# Refining a nanobody against an Hpt domain protein

The target is an Hpt domain-containing protein from Euryhalocaulis, and the sequence shown may be just one domain of it. The binding site is mostly helical, with a nonpolar patch flanked by basic side chains, and also takes in a loop at the C-terminus.

Target sequence: MDEDEARRSTEQAIALFRSRFIERCANDAEAVRAWRKGRLSDDQDIISRLHKLAGLAGTFGFPELGREAAGIEDALSDGDEVSDAAWDSFLTRVDDVVSGSEDPVQGNPGE

Starting nanobody: QVQLVESGGGLVRTGGSLRLSCAASGSNTAILMVKWYRQAPGLQREWIATIVNNGSAAYASSVEGRFTGSRENEETVYLYLNNLEPEDTAVYYCEVLIESDFTAYWGQGTQVTVSS

Structure prediction before any mutation:
């Protein structure tokens, strides 16, 4: 396998996985919004969703999203309040990622 | 639950070779992607390789040409370490993205020690 074919194959696989990550982000935002409105009551589910999102976001080129998710996860796990501004910033960033308004950051593929 | 085991570390002389293994066990443990990292005492953790389930790989410049990743099967990936140098001494970790739940898991690490 020549080097260009290997690179292209790797990039195609990452792009497929990025699409799955973005789809998960959309589902997580929907769950967070429902939870904040009182339509869902499972706090641990929300913390779990944020944990998983934080662990993956940097890999797929969205490190700022990952940092915001981790910050909210930490606050919820500690029993601290999360401000409306922090929630709004996070949810707006998810919307920008899902719509394509925030592009993935090109960087080290291992970060 | 998914459990990851890194293995294959050990003591080797400069110029030697080792094969590290990253194996997932549990229900529905097919691996989509493996990232290898290493951490030497007193240093930050360093990414060294990414191996995708189609067998393609990317490497950090510090190891390119000396380290080669390969997929053994759906649950196991190897990292071949060749022409080892003392500065390769570190604990090596794998992080895997599992297909069934699309979640990343970490192993506990395997020590590699390269002597002069």

Numbering runs sequentially along each chain and follows no antibody scheme. All structures and binding effects here are computed, not measured.

At the start, the nanobody's CDR3 places Phe102 among the target's Phe17, Arg20, Phe21, Arg24, Leu56 and Phe60. CDR1 meets target Phe17 and Thr59, CDR2 lies along the first helix, and framework residues touch the C-terminal loop. Each step mutates the incumbent, the best design so far, and is compared with it.

## 1. Leu97→Thr and Phe102→Tyr

With this pair of CDR3 mutations, predicted binding is weaker, and no reliable pose emerges. Leu97 only grazes target Phe17, Leu56 and Phe60, while Phe102 nestles among them. Both mutations bring a hydroxyl to a nonpolar patch, which may be costly, but their effects cannot be separated here.

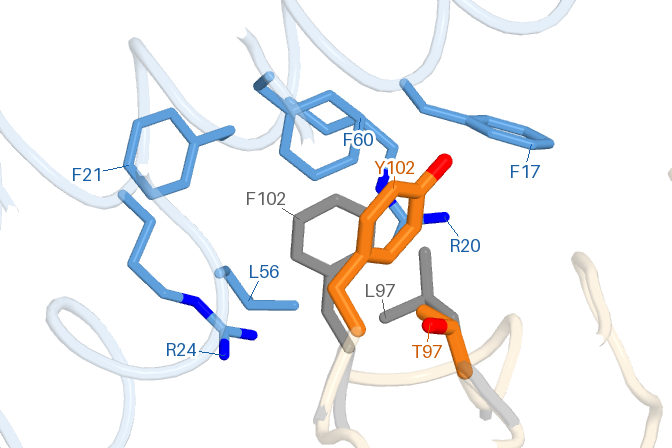
Leu97→Thr and Phe102→Tyr are overlaid on the earlier pose near target Phe17, Phe21, Leu56 and Phe60, with old side chains gray, new ones orange and target residues blue. Only one of the repeated predictions is pictured each time, with dashes for its possible hydrogen bonds; only those that persist from model to model count as bonds in the text.

## 2. Val52→Ile

Val52→Ile in CDR2 is expected to hurt. Valine rests against target Phe17, whereas the isoleucine variant cannot be placed with confidence. The extra carbon may crowd the helix, though there are no new contacts to test that idea.

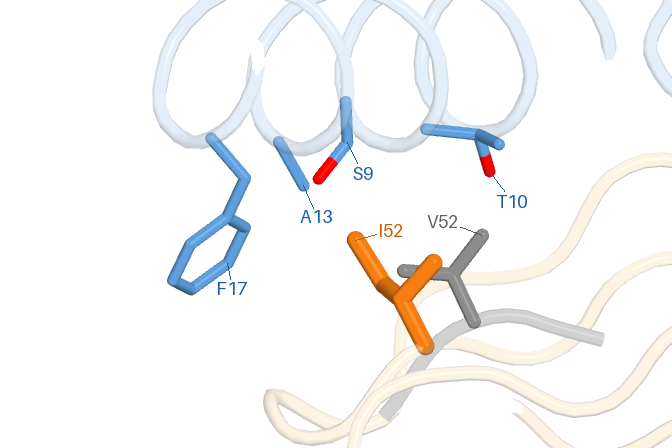
Val52→Ile is shown with target Ser9, Thr10, Ala13 and Phe17.

## 3. Ala104→Phe

Predicted affinity rises sharply with Ala104→Phe in CDR3. Alanine hardly reaches target Leu56, but the phenyl ring lies against both Leu56 and Thr59, plausibly covering nonpolar surface that was left open.

Elsewhere, the nanobody's Met33 gains contact with target Ile14 and Phe17, and its Thr50 hydrogen-bonds to the backbone of target Pro109. A hydrogen bond from binder Ser56 to target Thr10 is lost. This variant becomes the incumbent.

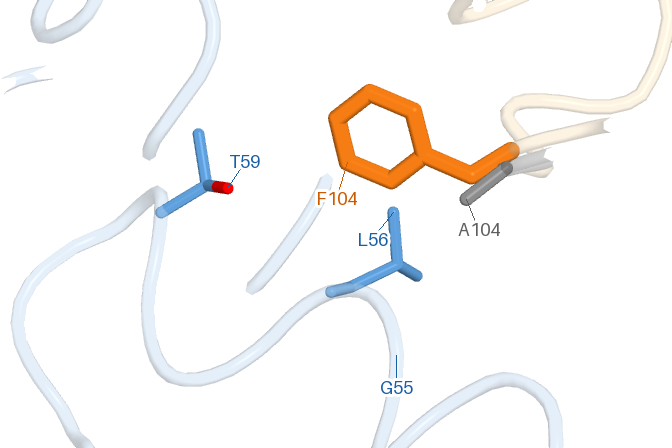
Ala104→Phe is shown with target Gly55, Leu56 and Thr59.

## 4. Met33→Leu

Met33→Leu in CDR1 leaves predicted binding about the same. Methionine touches target Ile14, Phe17, Thr59 and Phe60, and the shorter leucine keeps only Phe17. The nanobody's Leu97 now meets target Phe60, perhaps compensating. The incumbent keeps methionine.

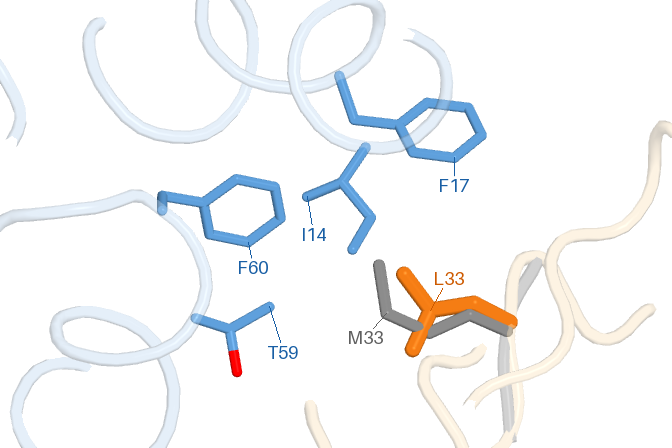
Met33→Leu is shown with target Ile14, Phe17, Thr59 and Phe60.

## 5. Thr103→Ala

Predicted binding is stronger with Thr103→Ala in CDR3. Threonine hydrogen-bonds to target Arg24 and leans on Lys52; alanine keeps only the Lys52 contact. The nanobody's Asp101 gains a salt bridge to that lysine, while its Met33 slips off target Phe60. The smaller side chain may give the opposite charges room to pair. Ala103 joins Phe104 in the incumbent.

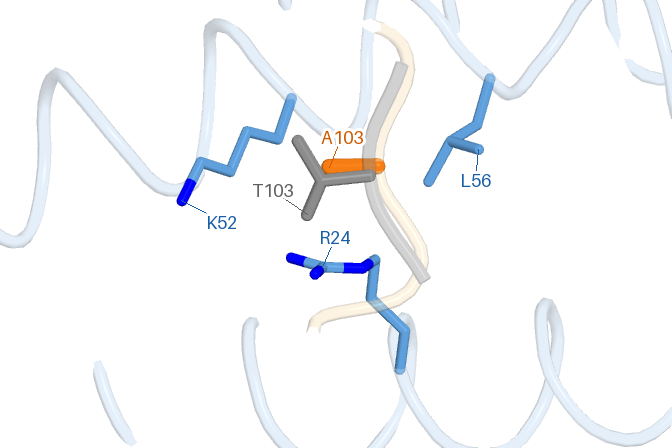
Thr103→Ala is shown with target Arg24, Lys52 and Leu56.

## 6. Met33→Trp

Met33→Trp is expected to hurt badly. Tryptophan keeps methionine's contacts with target Ile14, Phe17 and Thr59 and adds Phe60, but the pose shifts. The nanobody's Lys35 loses its hydrogen bond to target Thr59, and its Trp47 leaves target Pro109 and Gly110. The rigid indole seems too bulky, gaining local contact at the expense of the wider interface.

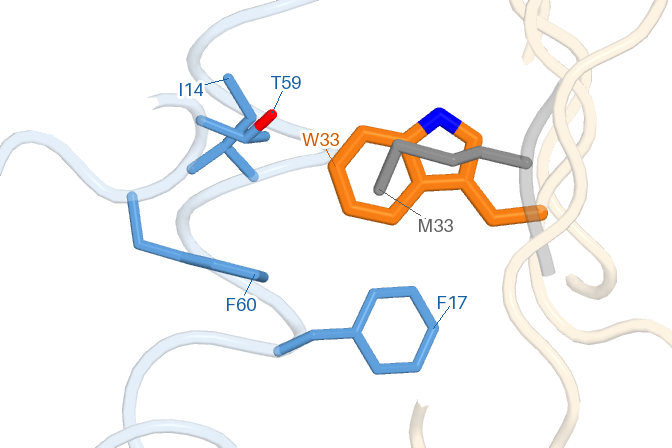
Met33→Trp is shown with target Ile14, Phe17, Thr59 and Phe60.

## 7. Phe104→Leu

Predicted affinity falls steeply with Phe104→Leu. Leucine touches target Gly55 and Leu56 but misses Thr59. Binder Ser56 regains its hydrogen bond to target Thr10, yet the links from binder Met33, Thr50 and Asp101 to target Phe17, Pro109 and Lys52, respectively, all disappear. Being hydrophobic is apparently not enough; the ring's reach and flat shape probably matter.

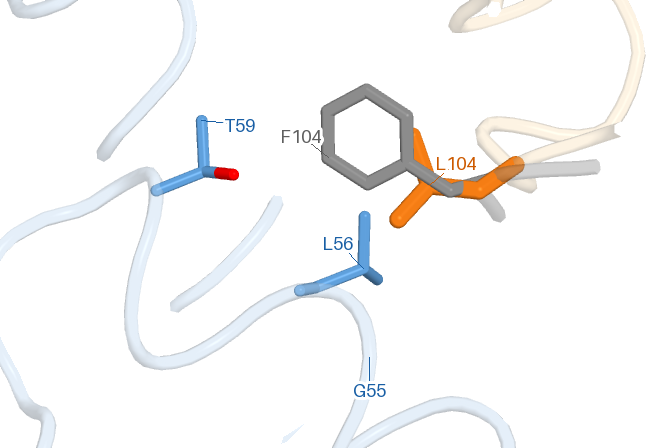
Phe104→Leu is shown with target Gly55, Leu56 and Thr59.

## 8. Phe102→Leu

With Phe102→Leu, predicted binding is much weaker. Phenylalanine sits against target Phe17, Arg20, Phe21, Leu56 and Phe60, with a backbone hydrogen bond to Arg24. The leucine variant yields no dependable pose. A smaller, branched side chain presumably cannot fill this aromatic pocket as a ring does.

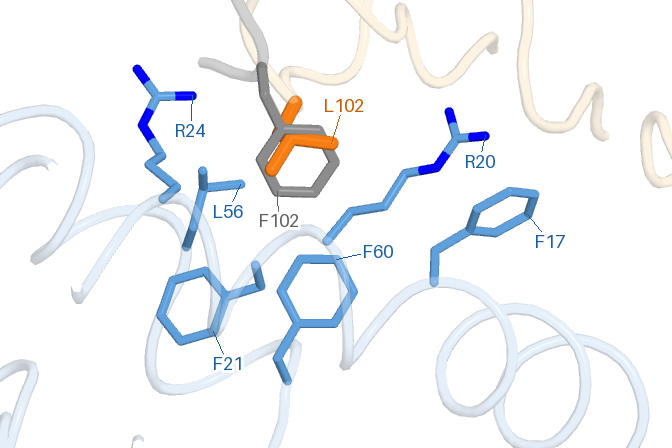
Phe102→Leu is shown with target Phe17, Arg20, Phe21, Arg24, Leu56 and Phe60.

## 9. Thr50→Asn and Asp101→Arg

Thr50→Asn in CDR2 and Asp101→Arg in CDR3 together lower predicted affinity. Threonine touches target Pro109 and hydrogen-bonds to its backbone, while asparagine merely brushes Thr10, Ile14 and Pro109. Arg101 keeps the backbone hydrogen bond to target Arg24 but loses the salt bridge, placing a positive charge near target Lys52.

Binder Met33 also leaves target Phe17, and binder Ala58 leaves Pro109. Either mutation could be responsible for the decline.

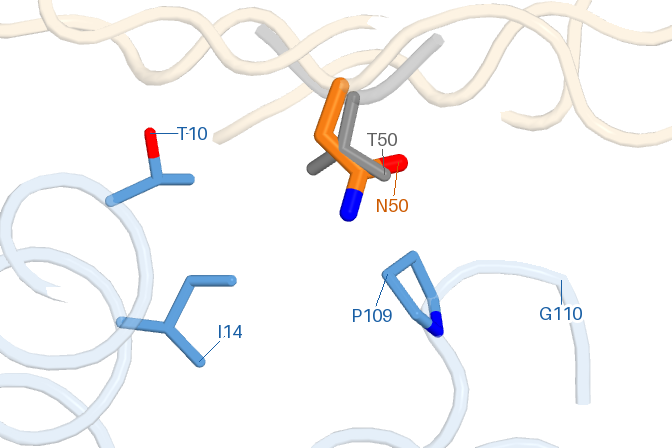
Thr50→Asn is shown with target Thr10, Ile14, Pro109 and Gly110.

## 10. Ala57→Met and Phe102→Gln

Combining Ala57→Met in CDR2 with Phe102→Gln makes predicted binding far weaker. No trustworthy pose remains in which to check position 57's backbone hydrogen bond to target Thr10. A polar amide should suit the pocket around target Phe17 and Phe21 poorly, which would agree with step 8, but the methionine may contribute too.

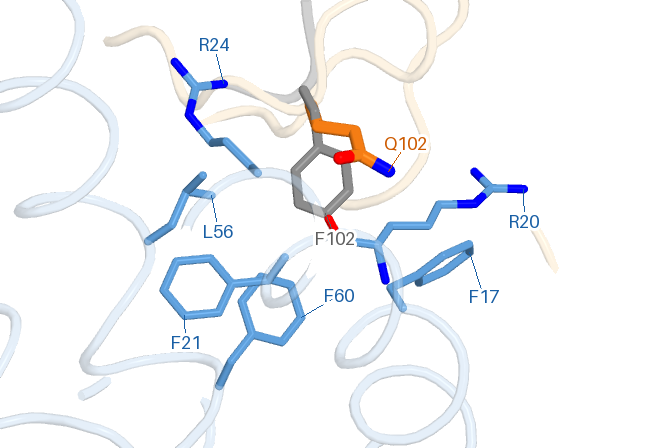
Phe102→Gln is shown with target Phe17, Arg20, Phe21, Arg24, Leu56 and Phe60.

## 11. Asp101→Glu

Asp101→Glu has essentially no effect on predicted affinity. Both acids form the salt bridge to target Lys52 and the backbone hydrogen bond to Arg24. The flexible lysine can probably accommodate either length. Aspartate stays in the incumbent.

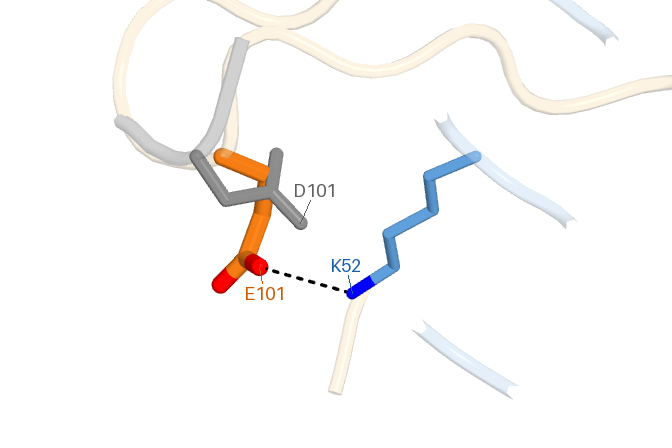
Asp101→Glu is shown with target Lys52.

## 12. Ser56→Phe

Predicted affinity falls with Ser56→Phe in CDR2. Serine touches target Thr10, and the ring spreads over Ser9, Thr10 and Ala13. Binder Asn54 also reaches target Leu16, and binder Glu64 moves away from the like-charged target Glu3.

However, the nanobody's Ala57 loses its backbone hydrogen bond to target Thr10, and its Ala58 loses contact with the same residue. The ring may pry this stretch of CDR2 off the helix.

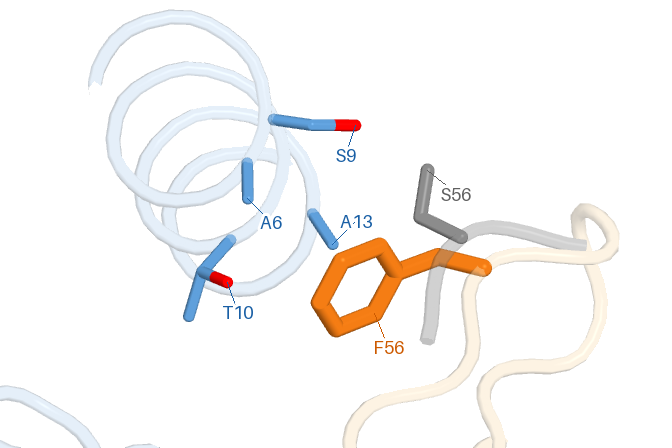
Ser56→Phe is shown with target Ala6, Ser9, Thr10 and Ala13.

## 13. Ser56→Ala

Predicted binding holds steady with Ser56→Ala. Alanine sits against target Thr10 just as serine does, so the hydroxyl appears dispensable. Together with step 12, this suggests that small size counts for more here than polarity. Serine is retained.

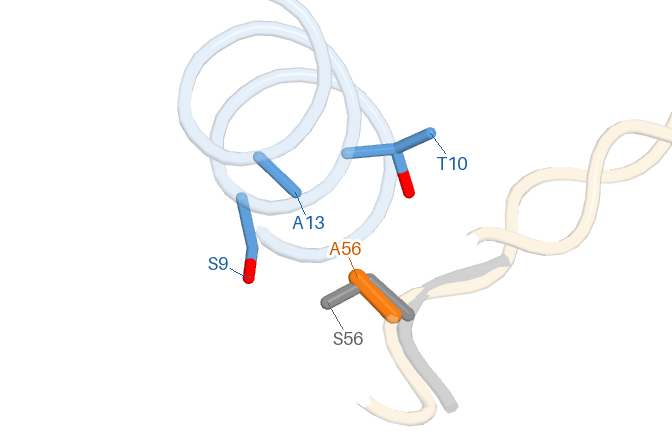
Ser56→Ala is shown with target Ser9, Thr10 and Ala13.

## 14. Phe104→Pro

Phe104→Pro weakens predicted binding. Proline touches target Lys52 and Leu56 but not Thr59. As with leucine, binder Met33 loses target Phe17, and binder Asp101 loses its salt bridge. The missing aromatic ring is a likely cause, though the contacts do not explain why proline costs less than leucine.

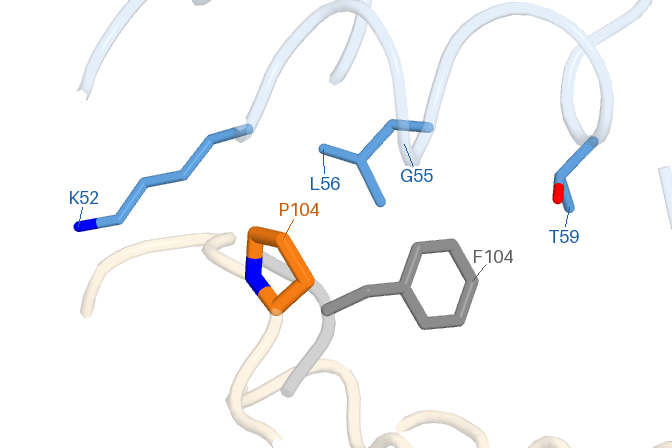
Phe104→Pro is shown with target Lys52, Gly55, Leu56 and Thr59.

## 15. Phe102→Tyr

On its own, Phe102→Tyr brings a large drop in predicted affinity. Tyrosine still touches target Arg20, Phe21 and Leu56, and it hydrogen-bonds to the backbone of Phe17. It gives up the close fit against Phe17 and Phe60, along with the backbone hydrogen bond to Arg24. Binder Ser56 gains target Ser9, and binder Ala58 loses Pro109.

The pocket seems to have no room for a hydroxyl unless the ring moves, and the new hydrogen bond apparently does not repay that cost.

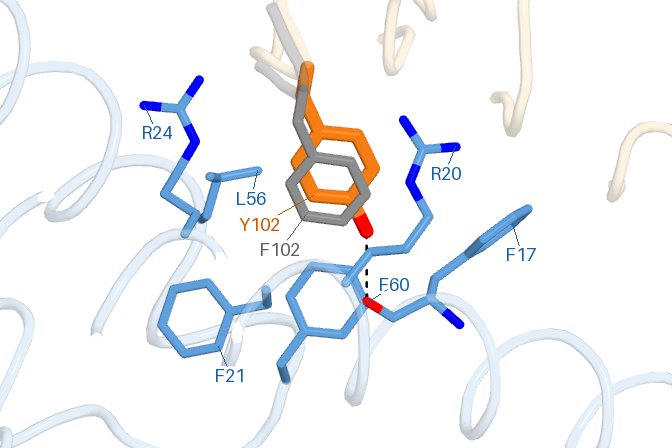
Phe102→Tyr is shown with target Phe17, Arg20, Phe21, Arg24, Leu56 and Phe60.

## 16. Phe104→Ser

Phe104→Ser is expected to hurt severely. Serine only skims target Leu56 and misses Thr59, and binder Met33 again loses target Phe17. Binder Trp47 gains contact with target Asn108, and binder Ser56 with Ser9 and the Thr10 backbone. These additions do not seem to make up for leaving the nonpolar surface uncovered.

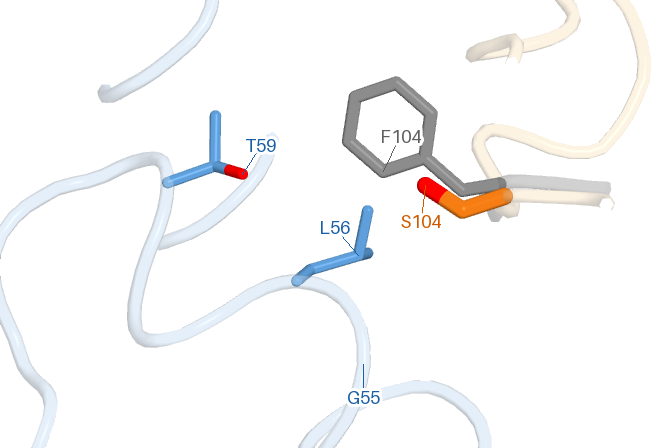
Phe104→Ser is shown with target Gly55, Leu56 and Thr59.

## 17. Glu99→Trp and Asp101→Tyr

Predicted binding is much weaker with Glu99→Trp and Asp101→Tyr in CDR3. The backbone hydrogen bonds to target Arg20 and Arg24 survive, and Trp99 also lies against Arg20. The salt bridge to target Lys52 is gone, as is a contact between binder Glu64 and target Glu3. Removing both acids beside a basic surface is a plausible cause, though neither mutation is isolated.

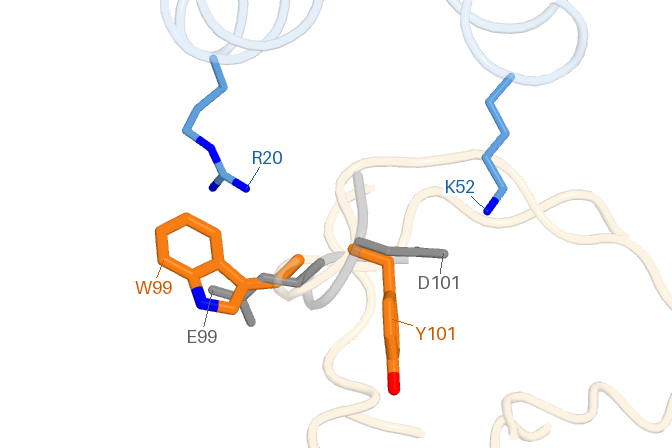
Glu99→Trp and Asp101→Tyr are shown with target Arg20 and Lys52.

## 18. Lys35→His and Ala57→Gly

Lys35→His in CDR1 with Ala57→Gly in CDR2 is expected to help. Histidine keeps lysine's hydrogen bond to target Thr59 but rests on Pro109 and Gly110 instead of on that threonine. Glycine preserves the backbone hydrogen bond to target Thr10.

In the framework, Tyr37 now touches target Gly110 and hydrogen-bonds to its backbone, and Trp47 reaches target Asn108. Binder Thr50 loses its hydrogen bond to target Pro109, binder Ala58 leaves that proline, and binder Val52 leaves target Phe17.

The compact imidazole may let the target's tail settle against the framework, but the gain can only be credited to the pair. Both mutations enter the incumbent.

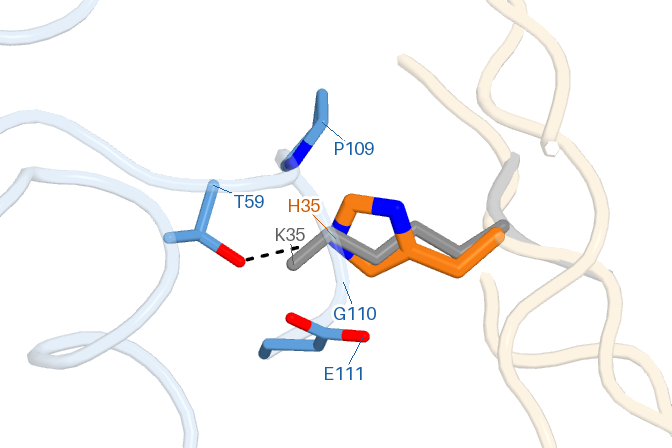
Lys35→His is shown with target Thr59, Pro109, Gly110 and Glu111.

## 19. Ala58→Ile

Ala58→Ile in CDR2 leaves predicted affinity roughly unchanged. Isoleucine keeps contact with target Arg7 and Thr10 and adds Pro109, but loses the backbone hydrogen bond to Thr10. Binder Met33, Val52 and Asn54 gain contacts with target Phe60, Thr10 and Ser9, respectively, while binder Trp47 loses Pro109. Gains and losses appear to cancel, and alanine stays.

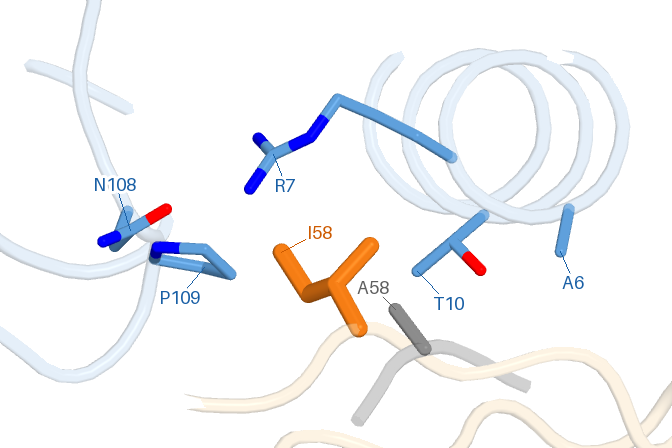
Ala58→Ile is shown with target Ala6, Arg7, Thr10, Asn108 and Pro109.

## The final design

The best design is the incumbent from step 18, carrying Lys35→His, Ala57→Gly, Thr103→Ala and Ala104→Phe. Its predicted binding is far stronger than that of the starting nanobody, and its interface is modelled with confidence.

Final nanobody: QVQLVESGGGLVRTGGSLRLSCAASGSNTAILMVHWYRQAPGLQREWIATIVNNGSGAYASSVEGRFTGSRENEETVYLYLNNLEPEDTAVYYCEVLIESDFAFYWGQGTQVTVSS

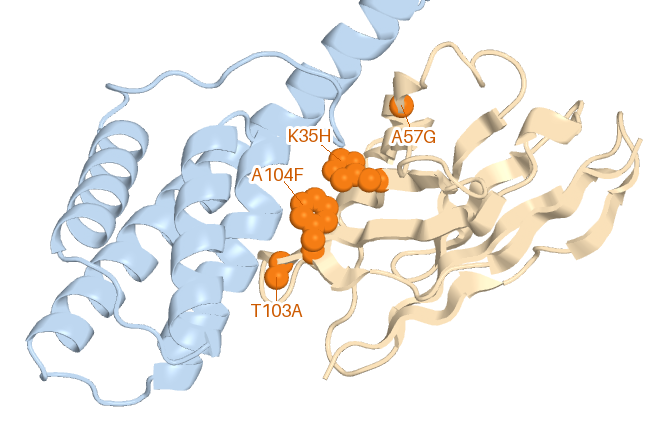
The final complex has the target in pale blue and the nanobody in pale orange, with side chains that differ from the start as orange spheres.

## What this target wants from a binder

Above all, the predictions favor phenylalanine at nanobody positions 102 and 104. The first fills the pocket formed by target Phe17, Arg20, Phe21, Leu56 and Phe60, and the second covers target Leu56 and Thr59. Every alternative tried at either position gives weaker predicted binding, even tyrosine at 102.

Beside these rings, the predictions favor a small alanine at binder position 103 and an acid, aspartate or glutamate, at 101 to pair with target Lys52. Position 33 suits a medium-sized nonpolar side chain such as methionine or leucine. In CDR2, valine is preferred to isoleucine at 52, and a small residue at 56 keeps the neighboring backbone close to target Thr10. His35 and Gly57 are favored as a pair, with binder His35, Tyr37 and Trp47 holding the target's C-terminal loop.

The predictions argue against large aromatics at binder positions 33 and 56 and, less certainly, against stripping the acids from CDR3. A bigger side chain is expected to help where it covers open surface, and to hurt where it displaces contacts that already hold the complex together.